# A minibinder against UDP-N-acetylglucosamine kinase

A phenylalanine projecting from a helix is the most distinctive residue of this site on bacterial UDP-N-acetylglucosamine kinase. The site also takes in several loops and arginines, and the binder facing it is a helical protein of 65 residues.

Target sequence: MPQLYLLGGPNGAGKTTSAYALLRSELSAIEFVNADIIAARLNPAHPESVAFRAGRMMLERLEQLILYGSDFIFESTLASRSFARLLLRCRERAYFVNLLYFWLDSPELAVSRVANRVRSGGHFVAPEDVRRRYDRSIANLRELYIPLADSWRVYDNSCETARKLAEGNRTDSITIYDQQGWQSLTGAEDV

Starting binder: MNEKVSEFADLMFETEDIGEEAYEKGKISEEELKEVKERIERIAGLPFDIAVRRLKEFANELLSL

A model of the two together, with the target as the first chain:
Amino acid sequence: MPQLYLLGGPNGAGKTTSAYALLRSELSAIEFVNADIIAARLNPAHPESVAFRAGRMMLERLEQLILYGSDFIFESTLASRSFARLLLRCRERAYFVNLLYFWLDSPELAVSRVANRVRSGGHFVAPEDVRRRYDRSIANLRELYIPLADSWRVYDNSCETARKLAEGNRTDSITIYDQQGWQSLTGAEDV
Amino acid sequence: MNEKVSEFADLMFETEDIGEEAYEKGKISEEELKEVKERIERIAGLPFDIAVRRLKEFANELLSL
């Protein structure tokens, strides 16, 4: 059964690093499709100059891997609904969809994490963009991406060590390890 | 890897999604949605820093509808 690993989470969540730390043996042999890797291959000196081309090539590579039934990993903030169609195509091709989501407990923490990343040589993302993507990502996770996953795990990555917040699968079975964090993420209120 | 290109790709996908939401809400027509997608592609062909600024401006324009 072909395997897809979708790594989700807001900017600054450390989703790729944390995923490999948690699932080293499962992920190490699987192709990671990433637009930065593609761009660096096309133009090592100025990868940003081919950013549009690299993004298109990433989508084309994903479609090829689905067609061939190959295992793959990709990552996204999930602030866009665009990947829902990709997941539906994977399901039509009998993929097992694994969703790993790395949550931060506030949009301000995401902004802070991006700021620290910039001090360490990482890419700047404007705070207002980080906040907008944070909100959209969580809404899409709840309403769109969890329903499309065969297995899903949400990690609270607000502290140094990722902590499993909740998990589930295509059945009605949900396991919640942090009730308060889950209520914050789902937006549910008692009434 | 500094994620610069992946962030640009996310901005493009997010901007397109905002346009689709505007269409779904009846704020723009199907023809206008096609124009949104074409404008995203034209903006994305600009030099990187200009393209980033223009996409953010366009996304905000669409959100204001």

All structures and effects on binding described here are computed predictions, not laboratory measurements. Each variant makes one swap in the running best, which begins as the starting binder.

## The target's Phe52 helix and the wider site

Binder Ala9 only grazes target Gly55. Is the A9F variant predicted to be a stronger binder than the running best?

No, it is predicted to be equivalent, and alanine stays. The ring rests against target Ala51, Phe52 and Gly55, while binder Phe13 trades target Met58 and Leu59 for Ser80 and Ser82. The gains and losses may cancel.

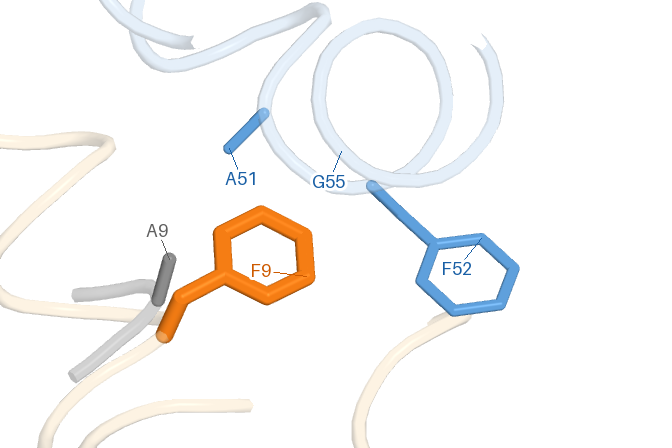
A9F beside target Ala51, Phe52 and Gly55, with the old side chain gray, the new one orange and the target's residues blue. Here and below, any dashes link polar atoms that lie close in one sampled model; the text follows the consensus of the predictions, so the two can differ.

Binder Ala44, on the second helix, lies against target Phe52. Does the A44I variant gain or lose predicted affinity?

It gains predicted affinity and becomes the running best. Isoleucine also meets Phe52, and binder Met12 now reaches target Gly55 and Arg56. The larger, branched side chain probably fills the space beside the ring better.

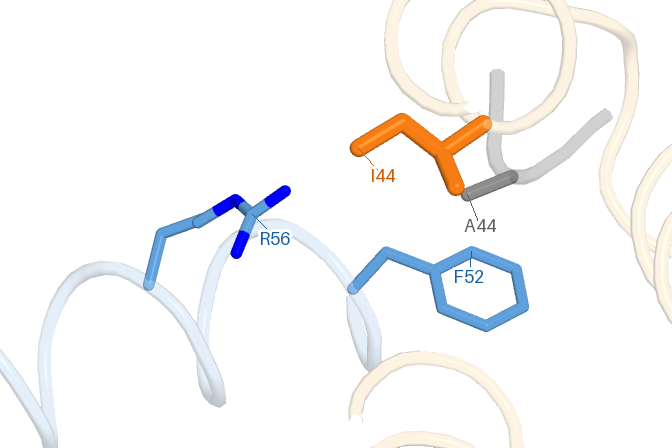
A44I beside target Phe52 and Arg56.

Binder Lys56, on the third helix, makes only glancing contact with target Asp129 in the running best. How does K56A affect the computed favourability of binding?

It is essentially unaffected in the prediction, so lysine stays. Alanine is just as marginal against Asp129, which suggests that the lysine's positive charge brings little net benefit.

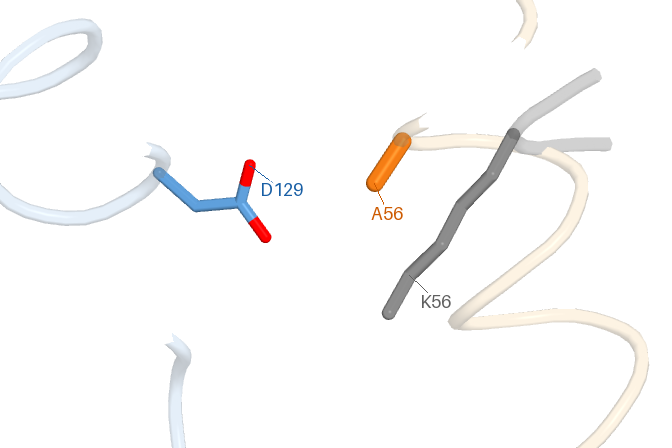
K56A beside target Asp129.

Binder Ile44 sits against target Phe52. Does I44Y improve the predicted affinity?

No, predicted affinity drops sharply, and isoleucine stays. Tyrosine still touches Phe52, but binder Met12 loses its contact with that ring. The bulky phenol probably disrupts the packing shared by these neighbours.

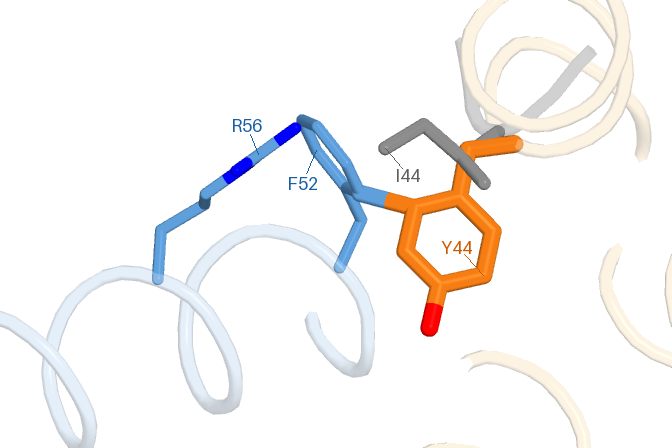
I44Y beside target Phe52 and Arg56.

Binder Met12 lies across target Phe52, Gly55 and Arg56. Is the M12R variant expected to bind more strongly than the running best?

No, it is predicted to be far weaker, and methionine stays. Arginine keeps only the Phe52 contact, and binder Phe13 loses target Gly55 and Met58. A positive charge likely suits this hydrophobic patch poorly, especially beside target Arg56.

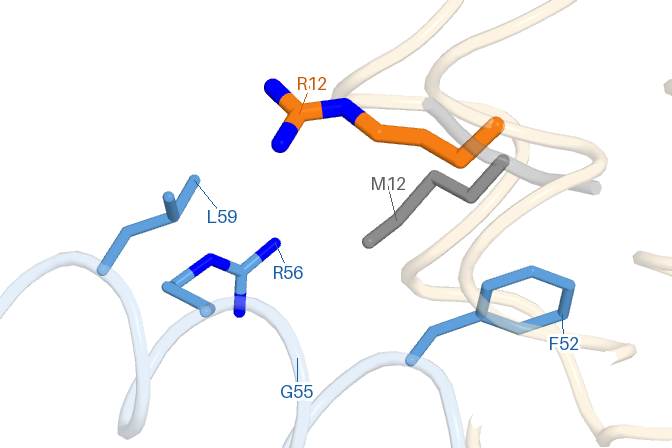
M12R among target Phe52, Gly55, Arg56 and Leu59.

Binder Phe13 nestles among target Gly55, Met58, Leu59 and Phe83. Does the F13L variant gain or lose modelled affinity?

It loses modelled affinity, so phenylalanine stays. Of those partners, leucine reaches only Phe83, and salt bridges to target Arg81 and Arg117 disappear elsewhere. Although hydrophobic, leucine seems too small to span this pocket.

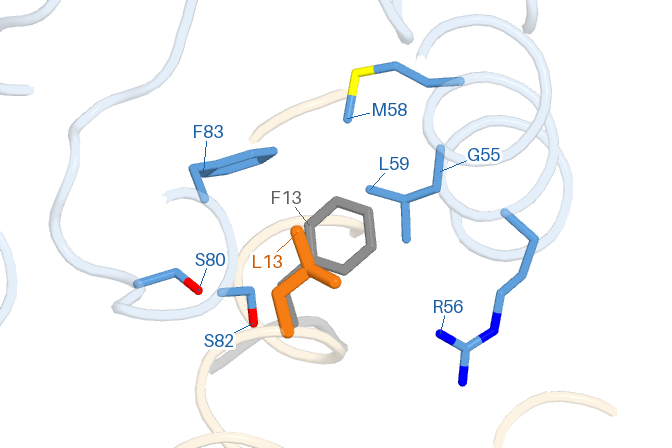
F13L among target residues including Gly55, Met58, Leu59 and Phe83.

## The target's loops and the Arg133 helix

Binder Asp10 just brushes target Thr77. What happens to the computed favourability of binding with D10T?

It falls steeply in the prediction, and aspartate stays. Threonine leans against target Arg133. The aspartate's sparse contacts do not explain so large a loss, though removing a negative charge near that arginine may contribute.

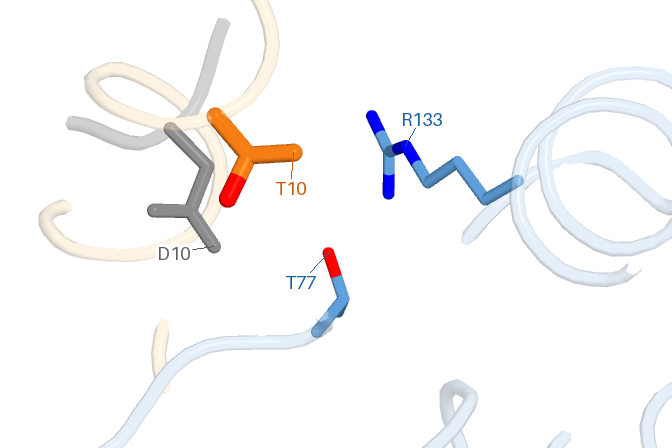
D10T beside target Thr77 and Arg133.

Binder Phe8 touches target Glu48, Ala51 and His123. Does F8A improve the predicted affinity?

Yes, predicted affinity improves, and the running best becomes F8A+A44I. Alanine contacts target Phe52, and binder Glu7 now meets His123. The backbones of binder Lys4 and Phe13 gain hydrogen bonds to target Asp36 and Ser80, respectively. Removing the ring may let the first helix settle more closely.

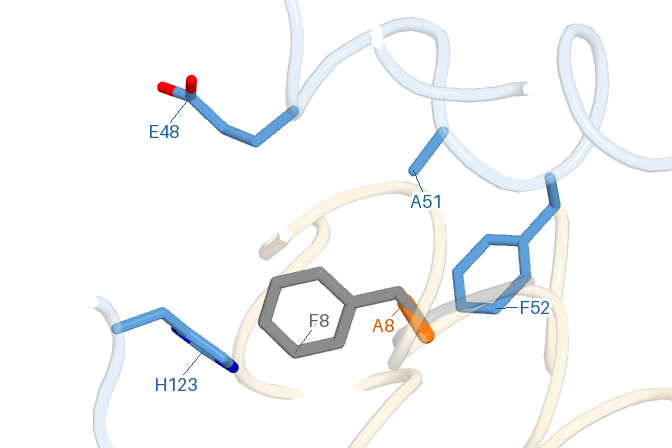
F8A among target Glu48, Ala51, Phe52 and His123.

In this running best, binder Lys56 rests against target Asp129 and forms a salt bridge with it. Is the K56D variant predicted to be a stronger binder?

Yes, it is predicted to be stronger, and K56D is carried forward. Aspartate sits near the like charge of Asp129 but forms salt bridges with target Arg132 and Arg133. Binder Asn60 gains a hydrogen bond to Arg132, and binder Asp10 gains one to target Ser76. Since alanine made no clear difference earlier, the benefit probably comes from adding an acid near the arginines.

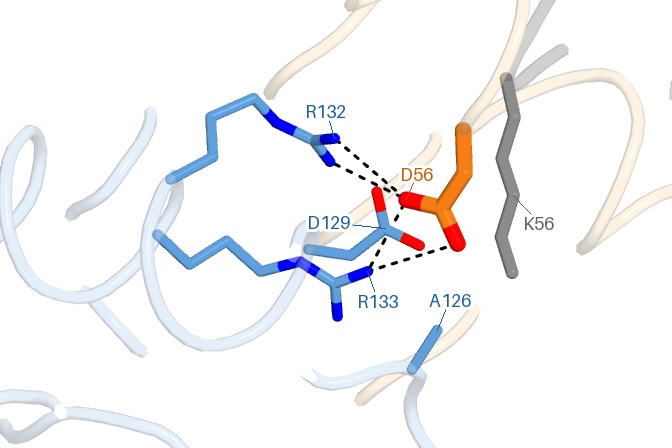
K56D near target Asp129, Arg132 and Arg133.

## The flanks, at target Asp36 and the arginines

Binder Val5 contacts target Ala35, Asp36, Ala39, Pro47 and Ala51, and its backbone hydrogen-bonds to Asp36. Does the V5H variant gain or lose predicted affinity?

Neither; predicted affinity is conserved, and valine stays. Histidine keeps most of these contacts, loses Ala35, and adds hydrogen bonds to Asp36 and the backbone of target Glu48. Those bonds may only repay the cost of taking a polar ring out of water.

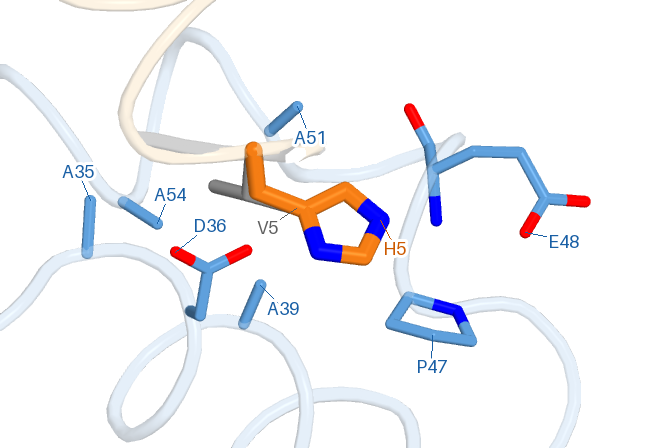
V5H among target residues including Ala35, Asp36, Pro47 and Glu48.

Binder Ile18 leans on target Arg136. How does I18V affect the modelled favourability of binding?

The prediction is about the same, so isoleucine stays. The shorter valine hardly reaches Arg136, suggesting that this contact contributes little.

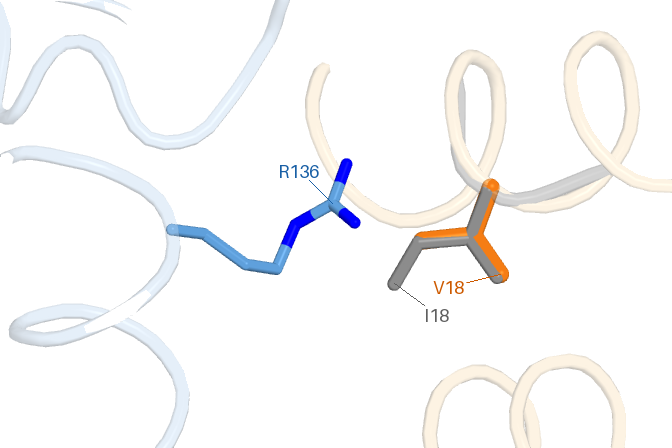
I18V beside target Arg136.

Binder Asn60 hydrogen-bonds to target Asp129 and Arg132. Does N60D improve the expected affinity?

No, expected affinity is steady, and asparagine stays. Aspartate forms a salt bridge with Arg132 but replaces the bond to Asp129 with a close like charge. Attraction and repulsion plausibly balance here.

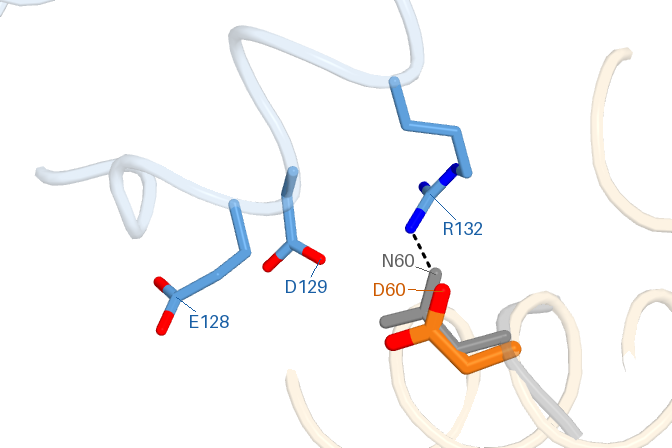
N60D near target Glu128, Asp129 and Arg132.

Binder Ile18, still against target Arg136, can also be swapped for a polar residue. Is the I18Q variant predicted to bind more strongly?

No, it is predicted to be equivalent, and isoleucine again stays. Glutamine keeps the Arg136 contact, while binder Glu21 loses its salt bridge to target Arg81. Together with valine, this suggests a position tolerant of both a shorter and a polar side chain.

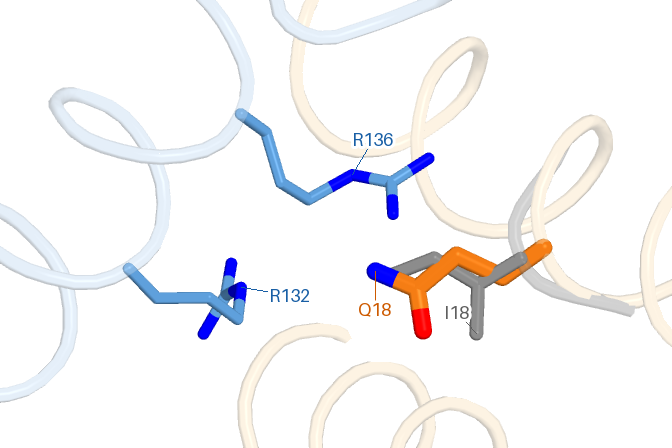
I18Q beside target Arg132 and Arg136.

Binder Lys4 touches target Glu48 and His123, and its backbone hydrogen-bonds to target Asp36. Does the K4E variant gain or lose computed affinity?

Neither; computed affinity holds, and lysine stays. Glutamate loses Glu48, keeps the other contacts and adds a hydrogen bond to the His123 backbone. The backbone bond to Asp36, available to either residue, may matter more than charge.

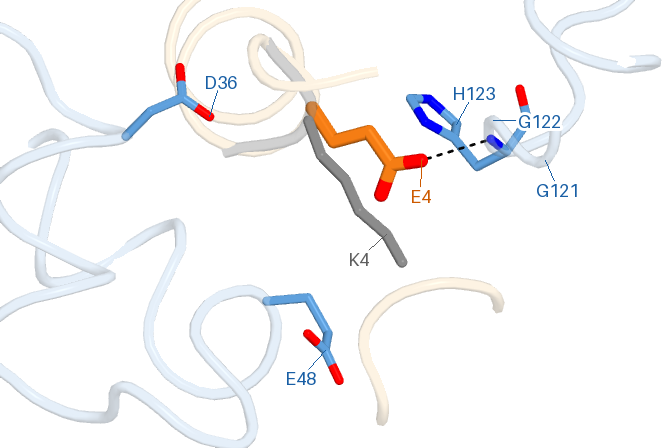
K4E near target residues including Asp36, Glu48 and His123.

## Around target Phe52 and Gly55

Binder Ala9 lies at the edge of contact with target Ala35 and Gly55. How does A9M affect the predicted favourability of binding?

It goes down in the prediction, so alanine stays. Methionine meets target Phe52 and Gly55, but binder Val5, Met12 and Phe13 lose target Pro47, Arg56 and Gly55, respectively. It may displace its neighbours without making up the loss. Size alone is not a sufficient explanation, since phenylalanine is tolerated here in the starting binder.

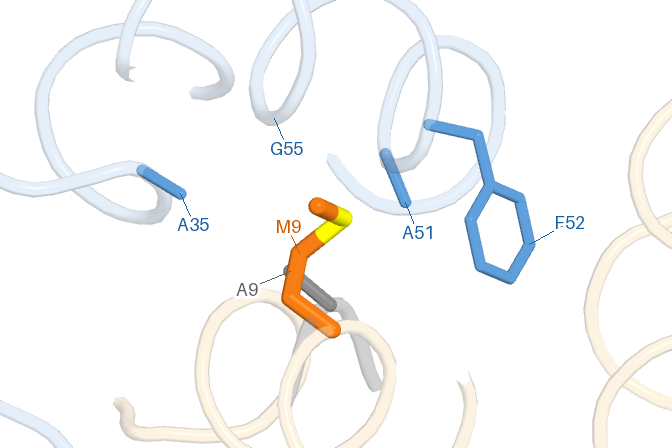
A9M among target Ala35, Ala51, Phe52 and Gly55.

Binder Ile44 remains in contact with target Phe52. Does I44V improve the modelled affinity?

No, modelled affinity is steady, and isoleucine stays. Valine keeps the Phe52 contact. Given the results for alanine and tyrosine, a medium-sized, branched hydrophobic side chain appears to fit best.

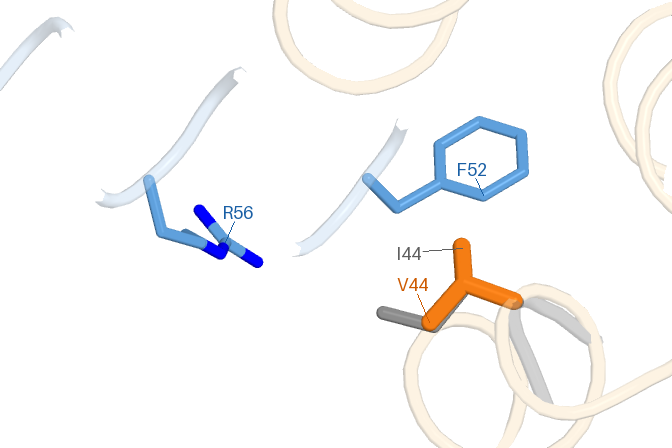
I44V beside target Phe52 and Arg56.

## The whole interface

The best design overall is F8A+A44I+K56D. It is predicted to bind far better than the starting binder, and its interface is modelled with confidence.

Final binder: MNEKVSEAADLMFETEDIGEEAYEKGKISEEELKEVKERIERIIGLPFDIAVRRLDEFANELLSL

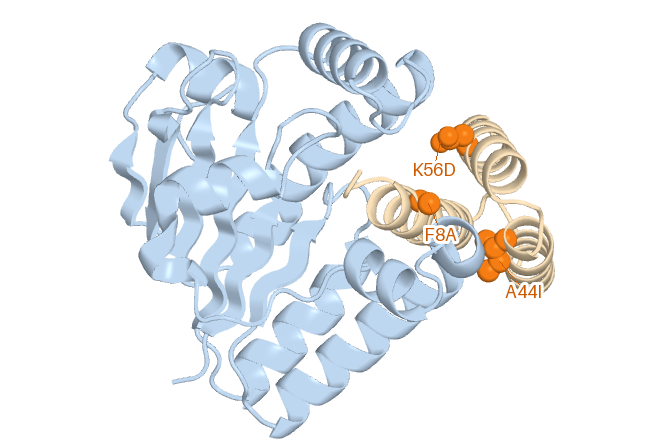
The final complex, with the target pale blue, the binder pale orange and the side chains changed by F8A+A44I+K56D as orange spheres.

The predictions favour a closely fitted hydrophobic surface against the target's Phe52 helix. On the binder, that means methionine at position 12, isoleucine or valine at 44, and a phenylalanine at 13 that reaches target Leu59 and Phe83. Alanine is preferred to phenylalanine at position 8 and is sufficient at 9.

They also favour acidic side chains facing target Arg81, Arg132, Arg133 and Arg136. Binder Asp56 supports this directly, while binder Glu14, Asp17, Glu21 and Glu24 form modelled salt bridges there but are not varied. Binder Asp10 is worth keeping, and in the final design it hydrogen-bonds to target Ser76 and Thr77. At the start of the binder's first helix, the backbone of residues 4 to 6 holds target Asp36.

Binder positions 4, 5, 18 and 60 accept the swaps tried without predicted gain. The predictions argue against methionine at 9 and leucine at 13, and most strongly against threonine at 10, arginine at 12 and tyrosine at 44.